Q: What is the target?

A: It is a Sen15 domain-containing protein from Clupeocephala, named for a subunit of the tRNA-splicing endonuclease.

Q: And the site?

A: It centres on a strand available for backbone pairing, surrounded by hydrophobic and basic side chains. All structures and binding effects here are computed, not measured.

Q: The target sequence is: MDEENRASSNWITQHPVYQDMLNLGVDDRAQVYGAFLVFLDLTEVRRWTGVAAVPCPELRAVLLEGREKEGEEVQVVYPLPAHRSVRHRELRCIVGRGNPALLCAVASDSTLVYQRLSDGLVTPDPPVDITDLGRRQHRKRRLRT

The starting minibinder, 75 residues long, is: SIYEAYLLLFLRKLGVEEAYIYEEDENEDEYSATYYVQYYDEDGEYVQMTVEVILDEETYKEFEDEEKLRRFLNQ

A model of the two together, with the target as the first chain:
């Protein structure tokens, strides 16, 4: 972890939202810091509305909930430092909450990559050719209904 | 592609050794790509999910540098 980058962001430690996140009782400070960065991206860059931080004891993490546009359904975002492993139980936890779910990998340089996850949303049409993982995982196809 | 590289690493971090991957679409205007993935998890349960990898213009251009992409993926 790059301690100098955290220290050089003193305005973050004074930010009321960051302080509120720290008070949610999640001990994982790297995850909380990442959650704050995602909060800023969602609210200031992507212009989501109603973004709020909530604790999730099952994940030992701070999640973000908000709407991509006013009037749309609430979505849940799981911020996680990019170096962290992800387990299927964790994915099922976030997807099983019943809201659309995103994972956001937070790199040490503050680069964010979002992954929207859906379980069983689309049933494939009759099977098309499928490429196994490895050198032939890259196959473009059209979905049919 | 950059999106596919990230998807593959994501699946490997989940411990997935074999998966069927279908690319649904790539959205140039939004710097995203959608994949359907199908595989069996460690308990033998069938997993089918849609994964949309979402970047922005700045991140996409940063990841065109293969060294920067590798550093991100190897965190």
């Amino acid at each position: 972890m790059d301690e100098e980058n955290r220290a050089s962001s003193n305005w973050i430690t004074q930010h009321p939202v960051y302080q509120d996140m720290l008070n949610l009782g999640v001990d994982d400070r790297a995850q909380v810091y990442g959650a704050f960065l995602v909060f800023l991206d969602l609210t200031e860059v992507r212009r989501w509305t109603g973004v709020a931080a909530v604790p999730c004891p099952e994940l030992r993490a701070v999640l973000l909930e908000g709407r991509e546009k006013e009037g749309e359904e609430v979505q849940v975002v799981y911020p996680l430092p990019a170096h962290r492993s992800v387990r299927h139980r964790e994915l099922r936890c976030i997807v099983g909450r019943g809201n659309p779910a995103l994972l956001c990998a937070v790199a040490s340089d503050s680069t964010l990559v979002y992954q929207r996850l859906s379980d069983g949303l689309v049933t494939p049409d009759p099977p098309v050719d499928i490429t196994d993982l490895g050198r032939r995982q890259h196959r473009k196809r059209r979905l049919r209904t | 592609s950059i999106y596919e590289a990230y998807l593959l690493l994501f699946l490997r971090k989940l411990g997935v050794e074999e998966a069927y991957i279908y690319e649904e679409d790539e959205n140039e205007d939004e710097y995203s790509a959608t994949y359907y993935v199908q595989y069996y998890d460690e308990d033998g349960e069938y997993v089918q999910m849609t994964v949309e990898v979402i970047l922005d213009e700045e991140t996409y251009k940063e990841f065109e540098d293969e060294e920067k992409l590798r550093r991100f993926l190897n965190q």

Each step mutates the baseline, the best design so far. The first changes glutamate 4 to methionine, at a position in the binder's first helix with no steady target contact. Is that positive, negative or null for affinity?

A: Positive, the predictions say, and it becomes the baseline. Met4 rests against target Arg141 and the pose shifts: binder Lys13 gains hydrogen bonds to the target backbone and binder Glu18 forms a salt bridge with target Arg142, while several contacts with target His88 disappear. The benefit may come partly from this rearrangement.

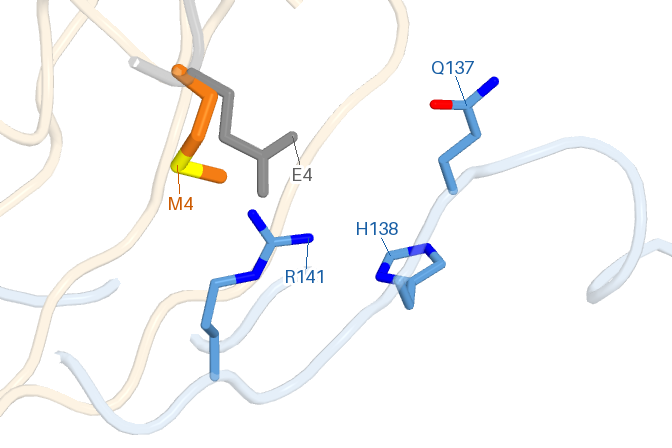
Glutamate 4 to methionine, with the old side chain gray, the new one orange, and target Gln137, His138 and Arg141 blue. Dashes in these pictures mark polar contacts in a single prediction; only those that persist from model to model count as bonds in the text.

Q: Binder Glu52, in the third strand, holds target Arg116 by backbone pairing and a salt bridge. Is glutamate 52 to arginine harmful or helpful to the complex?

A: Very harmful in the model, which finds no reliable pose. Replacing attraction with repulsion probably disrupts the strand pairing.

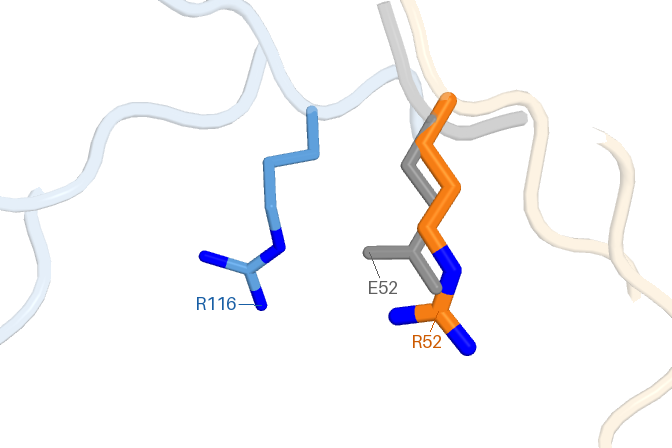
Glutamate 52 to arginine, with target Arg116.

Q: Binder Asp25, in the first strand, grazes target Arg135 and Arg136. Does aspartate 25 to glutamine make a stronger or weaker binder?

A: Neither; it is predicted to match the baseline, which stays. Gln25 makes no lasting contact, suggesting that this position contributes little.

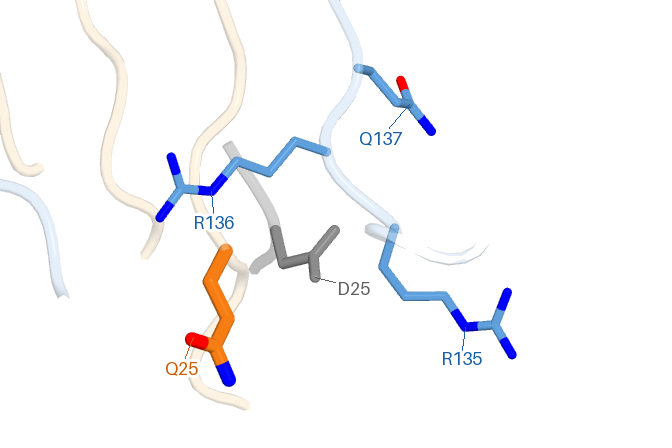
Aspartate 25 to glutamine, with target Arg135, Arg136 and Gln137.

Q: Binder Asp41, in the second strand, touches target His88 and salt-bridges to Arg92. Binder Ile54, in the third, pairs with target Tyr114 and leans on Arg116. How do aspartate 41 to glutamate and isoleucine 54 to alanine rate together?

A: Strongly negative for predicted affinity, with no dependable pose. The longer acid may fit poorly, or alanine may remove needed packing; the two effects cannot be separated.

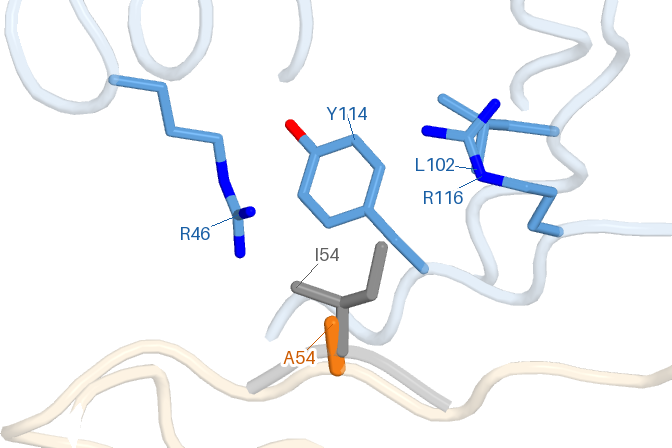
Isoleucine 54 to alanine, with target Arg46, Leu102, Tyr114 and Arg116.

Q: Binder Tyr39, in the second strand, hydrogen-bonds to target His88. Does tyrosine 39 to leucine harm or help?

A: It is predicted to do great harm. Leu39 keeps no steady hold on the target, probably because it lacks the reach and hydroxyl needed to engage the histidine.

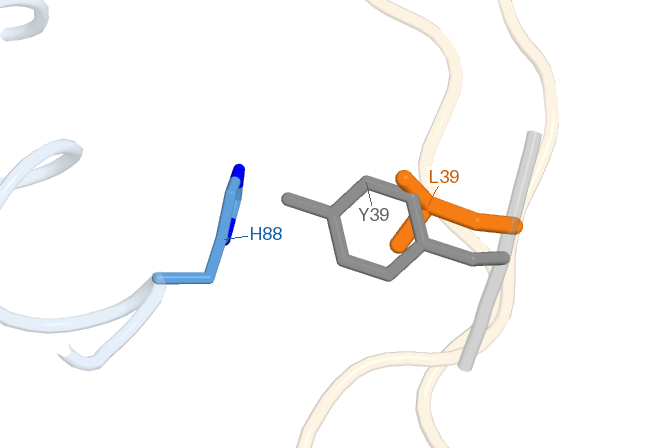
Tyrosine 39 to leucine, with target His88.

Q: Binder Gln48, in the third strand, pairs with the backbone of target Gly120 and touches Leu121. Is the glutamine 48 to glutamate variant stronger or weaker?

A: About on par, as computed. Glu48 now lies against target Gly120 and keeps the backbone bond, which apparently needs no particular side chain.

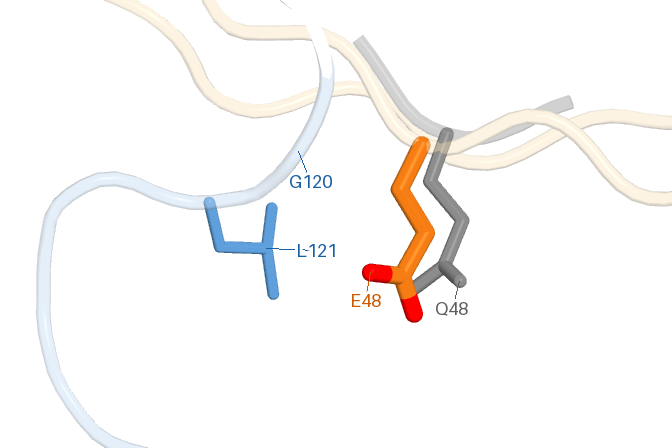
Glutamine 48 to glutamate, with target Gly120 and Leu121.

Q: Rate glutamine 48 to threonine combined with alanine 19 to aspartate. Binder Ala19, in the first strand, only brushes target Arg141, Arg142 and Leu143.

A: Null, most likely, for predicted affinity. Thr48 also keeps the bond to target Gly120, and Asp19 finds no stable partner despite the nearby arginines.

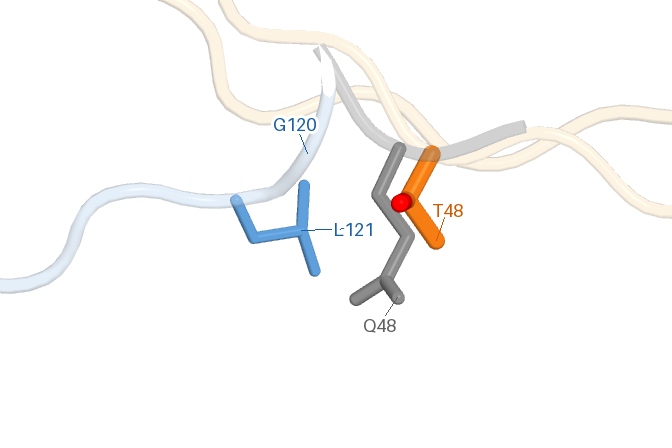
Glutamine 48 to threonine, with target Gly120 and Leu121.

Q: Binder Tyr6, in the first helix, sits against target Val113. Is tyrosine 6 to leucine harmful or helpful?

A: Very helpful in the prediction, and it joins Met4 in the baseline. Leu6 still touches target Val113. Binder Leu14, Tyr39 and Glu42 regain contacts with target His88, while binder Lys13 loses the hydrogen bonds it gained earlier. A smaller hydrophobic side chain may let the helix settle better.

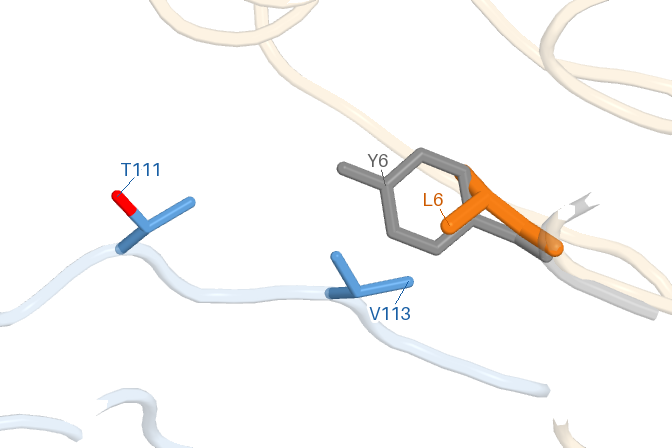
Tyrosine 6 to leucine, with target Thr111 and Val113.

Q: In the same helix, Leu14 nestles among target Val86, Arg87, His88 and Leu91. Does leucine 14 to methionine strengthen or weaken binding?

A: Neither is expected. Met14 keeps target Val86 and Leu91 while contacts around His88 reshuffle, so either hydrophobic residue seems adequate.

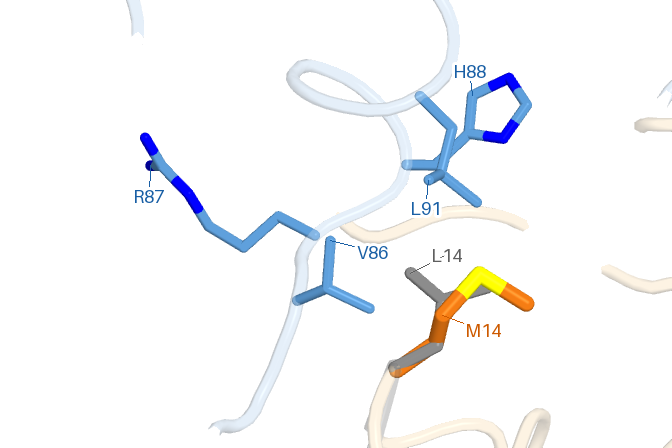
Leucine 14 to methionine, with target Val86, Arg87, His88 and Leu91.

Q: Binder Phe10, also in that helix, covers target Leu103, Gln115 and Leu117. Binder Val53, in the third strand, skims target Val113 through Gln115. How do phenylalanine 10 to leucine and valine 53 to threonine rate?

A: Null, by the predictions. Leu10 keeps only target Gln115, to which Thr53 adds a hydrogen bond. The pair alone cannot show whether these changes cancel or are each minor.

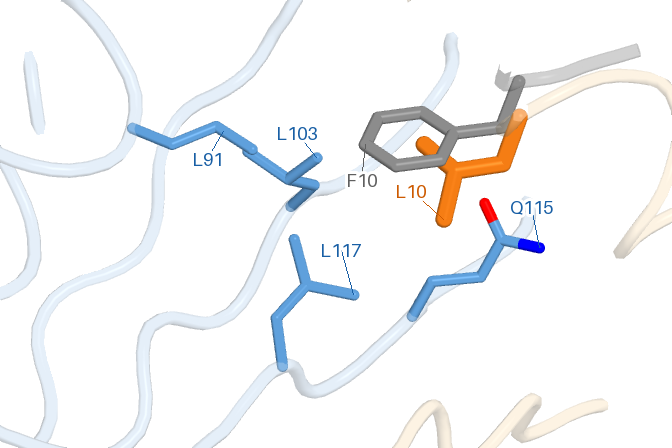
Phenylalanine 10 to leucine, with target Leu91, Leu103, Gln115 and Leu117.

Q: In this baseline, binder Gln48 only grazes target Ser118 through Leu121. Is glutamine 48 to asparagine harmful or helpful?

A: Roughly neutral in the model. Asn48 restores the backbone bond to target Gly120, but this end of the pairing seems to matter little.

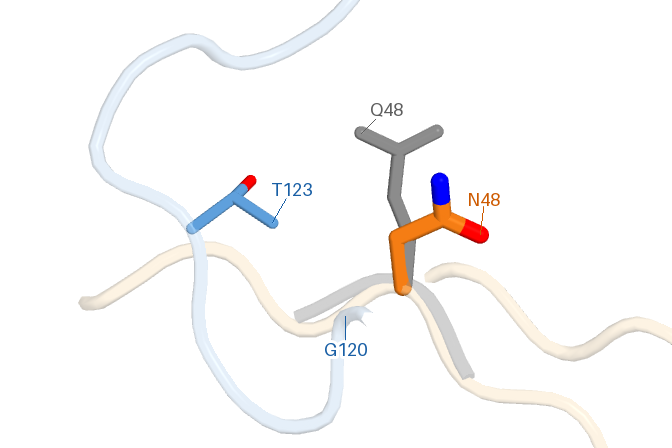
Glutamine 48 to asparagine, with target Gly120 and Thr123 and the old binder laid onto the new pose.

Q: Binder Tyr22, in the first strand, makes faint contact with target Arg139. Is the tyrosine 22 to phenylalanine variant stronger or weaker?

A: Its predicted binding is about level with the baseline. Phe22 meets target His138, and the hydroxyl appears dispensable.

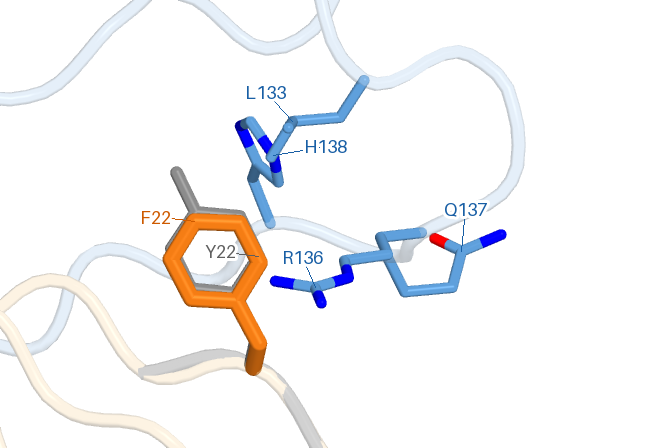
Tyrosine 22 to phenylalanine, with target Arg136 and His138 and the old binder overlaid on the new pose.

Q: Binder Thr50, in the third strand, pairs with target Ser118. Is threonine 50 to methionine positive, negative or null?

A: Null, as modelled. Met50 keeps the same bond, presumably because it involves only backbone atoms.

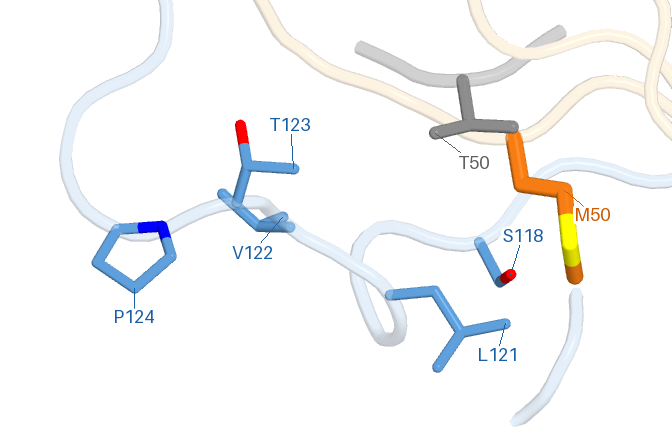
Threonine 50 to methionine, with target Ser118 and Leu121 through Pro124.

Q: Does phenylalanine 10 to leucine alone harm or help, given the ring's contacts with target Leu103, Gln115 and Leu117?

A: Neither, the predictions suggest. Leu10 again keeps only target Gln115, while binder Val53 and Ile54 gain packing. The earlier pair therefore probably does not depend on Thr53 to compensate.

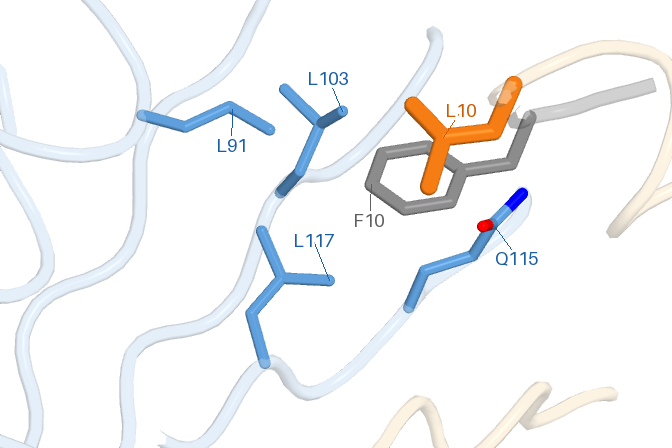
Phenylalanine 10 to leucine, with target Leu91, Leu103, Gln115 and Leu117.

Q: Binder Leu9, in the first helix, has no lasting target contact, and binder Glu62, in the second, just reaches target Thr111. Do leucine 9 to phenylalanine and glutamate 62 to arginine make a stronger or weaker binder?

A: Stronger, as predicted, and both enter the baseline. Phe9 rests on target Ala82, while Arg62 brushes target Asp109 and Thr111. Binder Lys13 and Gln75 gain contacts with target His83 and Ala82, respectively. Added packing or a better charge match could explain the gain, but neither mutation is isolated.

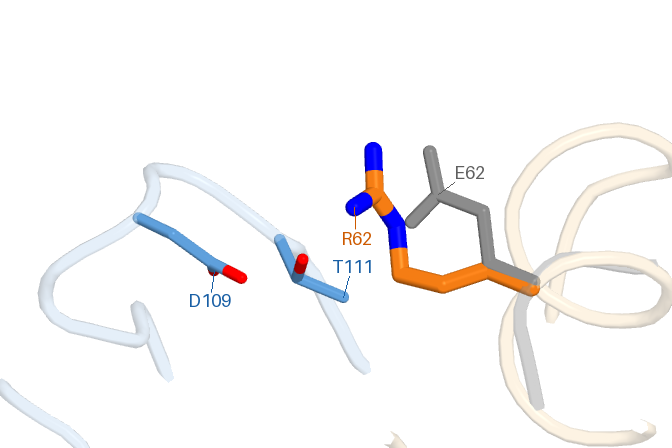
Glutamate 62 to arginine, with target Asp109 and Thr111 and the old binder laid onto the new pose.

Q: Binder Phe72, in the third helix, spans target Ala82, Ala107 and Val113. How does phenylalanine 72 to isoleucine rate?

A: Negative for computed affinity. Ile72 reaches only target Ala107, so the broad ring is probably needed to bridge this patch.

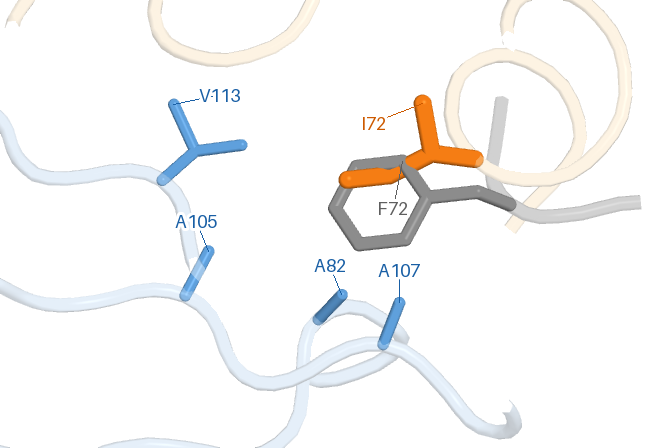
Phenylalanine 72 to isoleucine, with target Ala82, Ala105, Ala107 and Val113.

Q: Binder Val16, in a loop, bonds through its backbone to target Thr145, and binder Tyr20, in the first strand, lies against target Arg142. Are valine 16 to glutamine and tyrosine 20 to glutamate harmful or helpful?

A: Roughly neutral in the prediction. Gln16 touches target His88 and Glu20 only skims target Arg141, suggesting that the old contacts are replaceable.

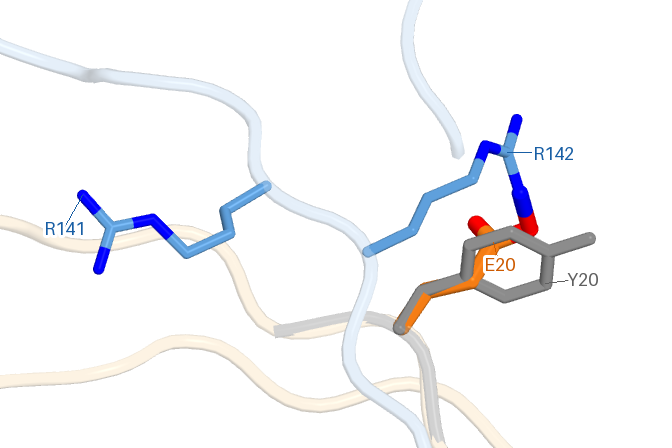
Tyrosine 20 to glutamate, with target Arg141 and Arg142 and the old binder overlaid on the new pose.

Q: Binder Phe9 touches target Ala82, and binder Ala19 now pairs with the backbone of target Leu143. Is binding stronger or weaker with phenylalanine 9 to methionine and alanine 19 to isoleucine?

A: Weaker, as modelled. Both contacts survive and Ile19 adds packing against target Leu143, so the local contacts do not explain it. Binder Leu14 and Glu42 lose target His88, which may contribute, but neither mutation can be singled out.

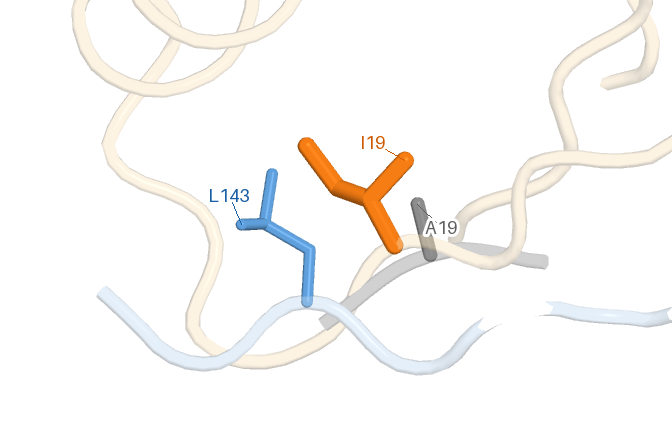
Alanine 19 to isoleucine, with target Leu143.

Q: Binder Glu24, in the first strand, grazes target Arg141, while binder Gln38, in the second, has no steady target partner. Rate glutamate 24 to tyrosine with glutamine 38 to glutamate.

A: Null is the prediction. Tyr24 meets target Pro124 and Glu38 stays unengaged, so the added contact seems to bring little.

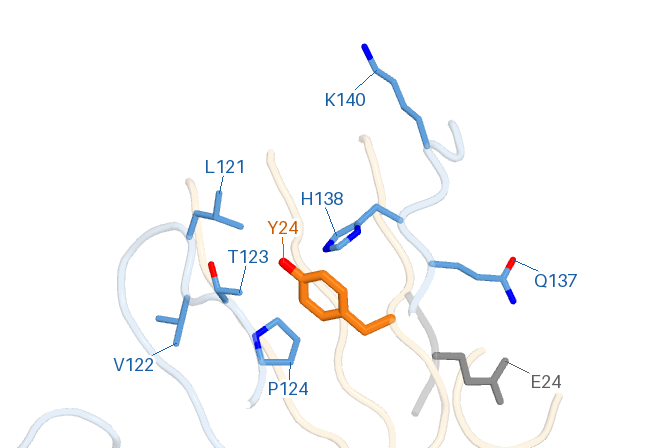
Glutamate 24 to tyrosine, with target Pro124, His138 and Lys140.

Q: Which design ranks best overall?

A: The one carrying Met4, Leu6, Phe9 and Arg62. It is predicted to bind far better than the start, with a confidently modelled interface.

Its sequence is: SIYMALLLFFLRKLGVEEAYIYEEDENEDEYSATYYVQYYDEDGEYVQMTVEVILDEETYKRFEDEEKLRRFLNQ

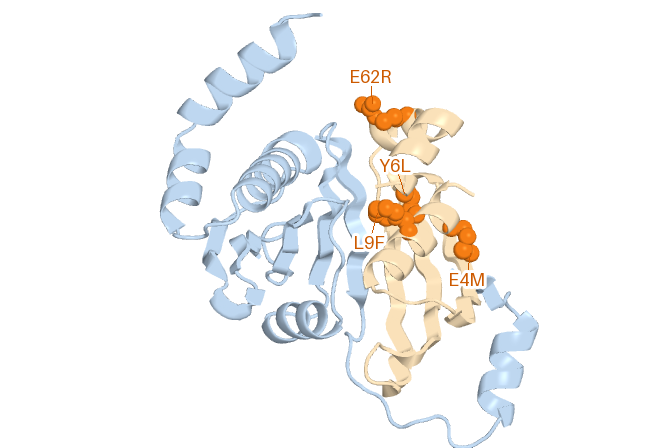
The final complex, with the target pale blue, the binder pale orange and the side chains that differ from the start as orange spheres.

Q: What does this target want from a binder?

A: The predictions favor a strand that pairs binder positions 50, 52 and 54 with target Ser118, Arg116 and Tyr114, with an acid at 52. They also favor binder Tyr39 hydrogen-bonding to target His88, a compact leucine at 6 against target Val113, and a broad ring at 72 across target Ala82, Ala107 and Val113. Methionine is preferred to glutamate at binder position 4, and Phe9 and Arg62 are favored as a pair. Binder positions 10, 14, 22, 25, 48 and 50 tolerate the substitutions tried.

On the binder, the predictions argue against a positive charge at 52 and against trading the rings at 39 or 72 for smaller aliphatic side chains. They also disfavor Glu41 combined with Ala54, and Met9 combined with Ile19.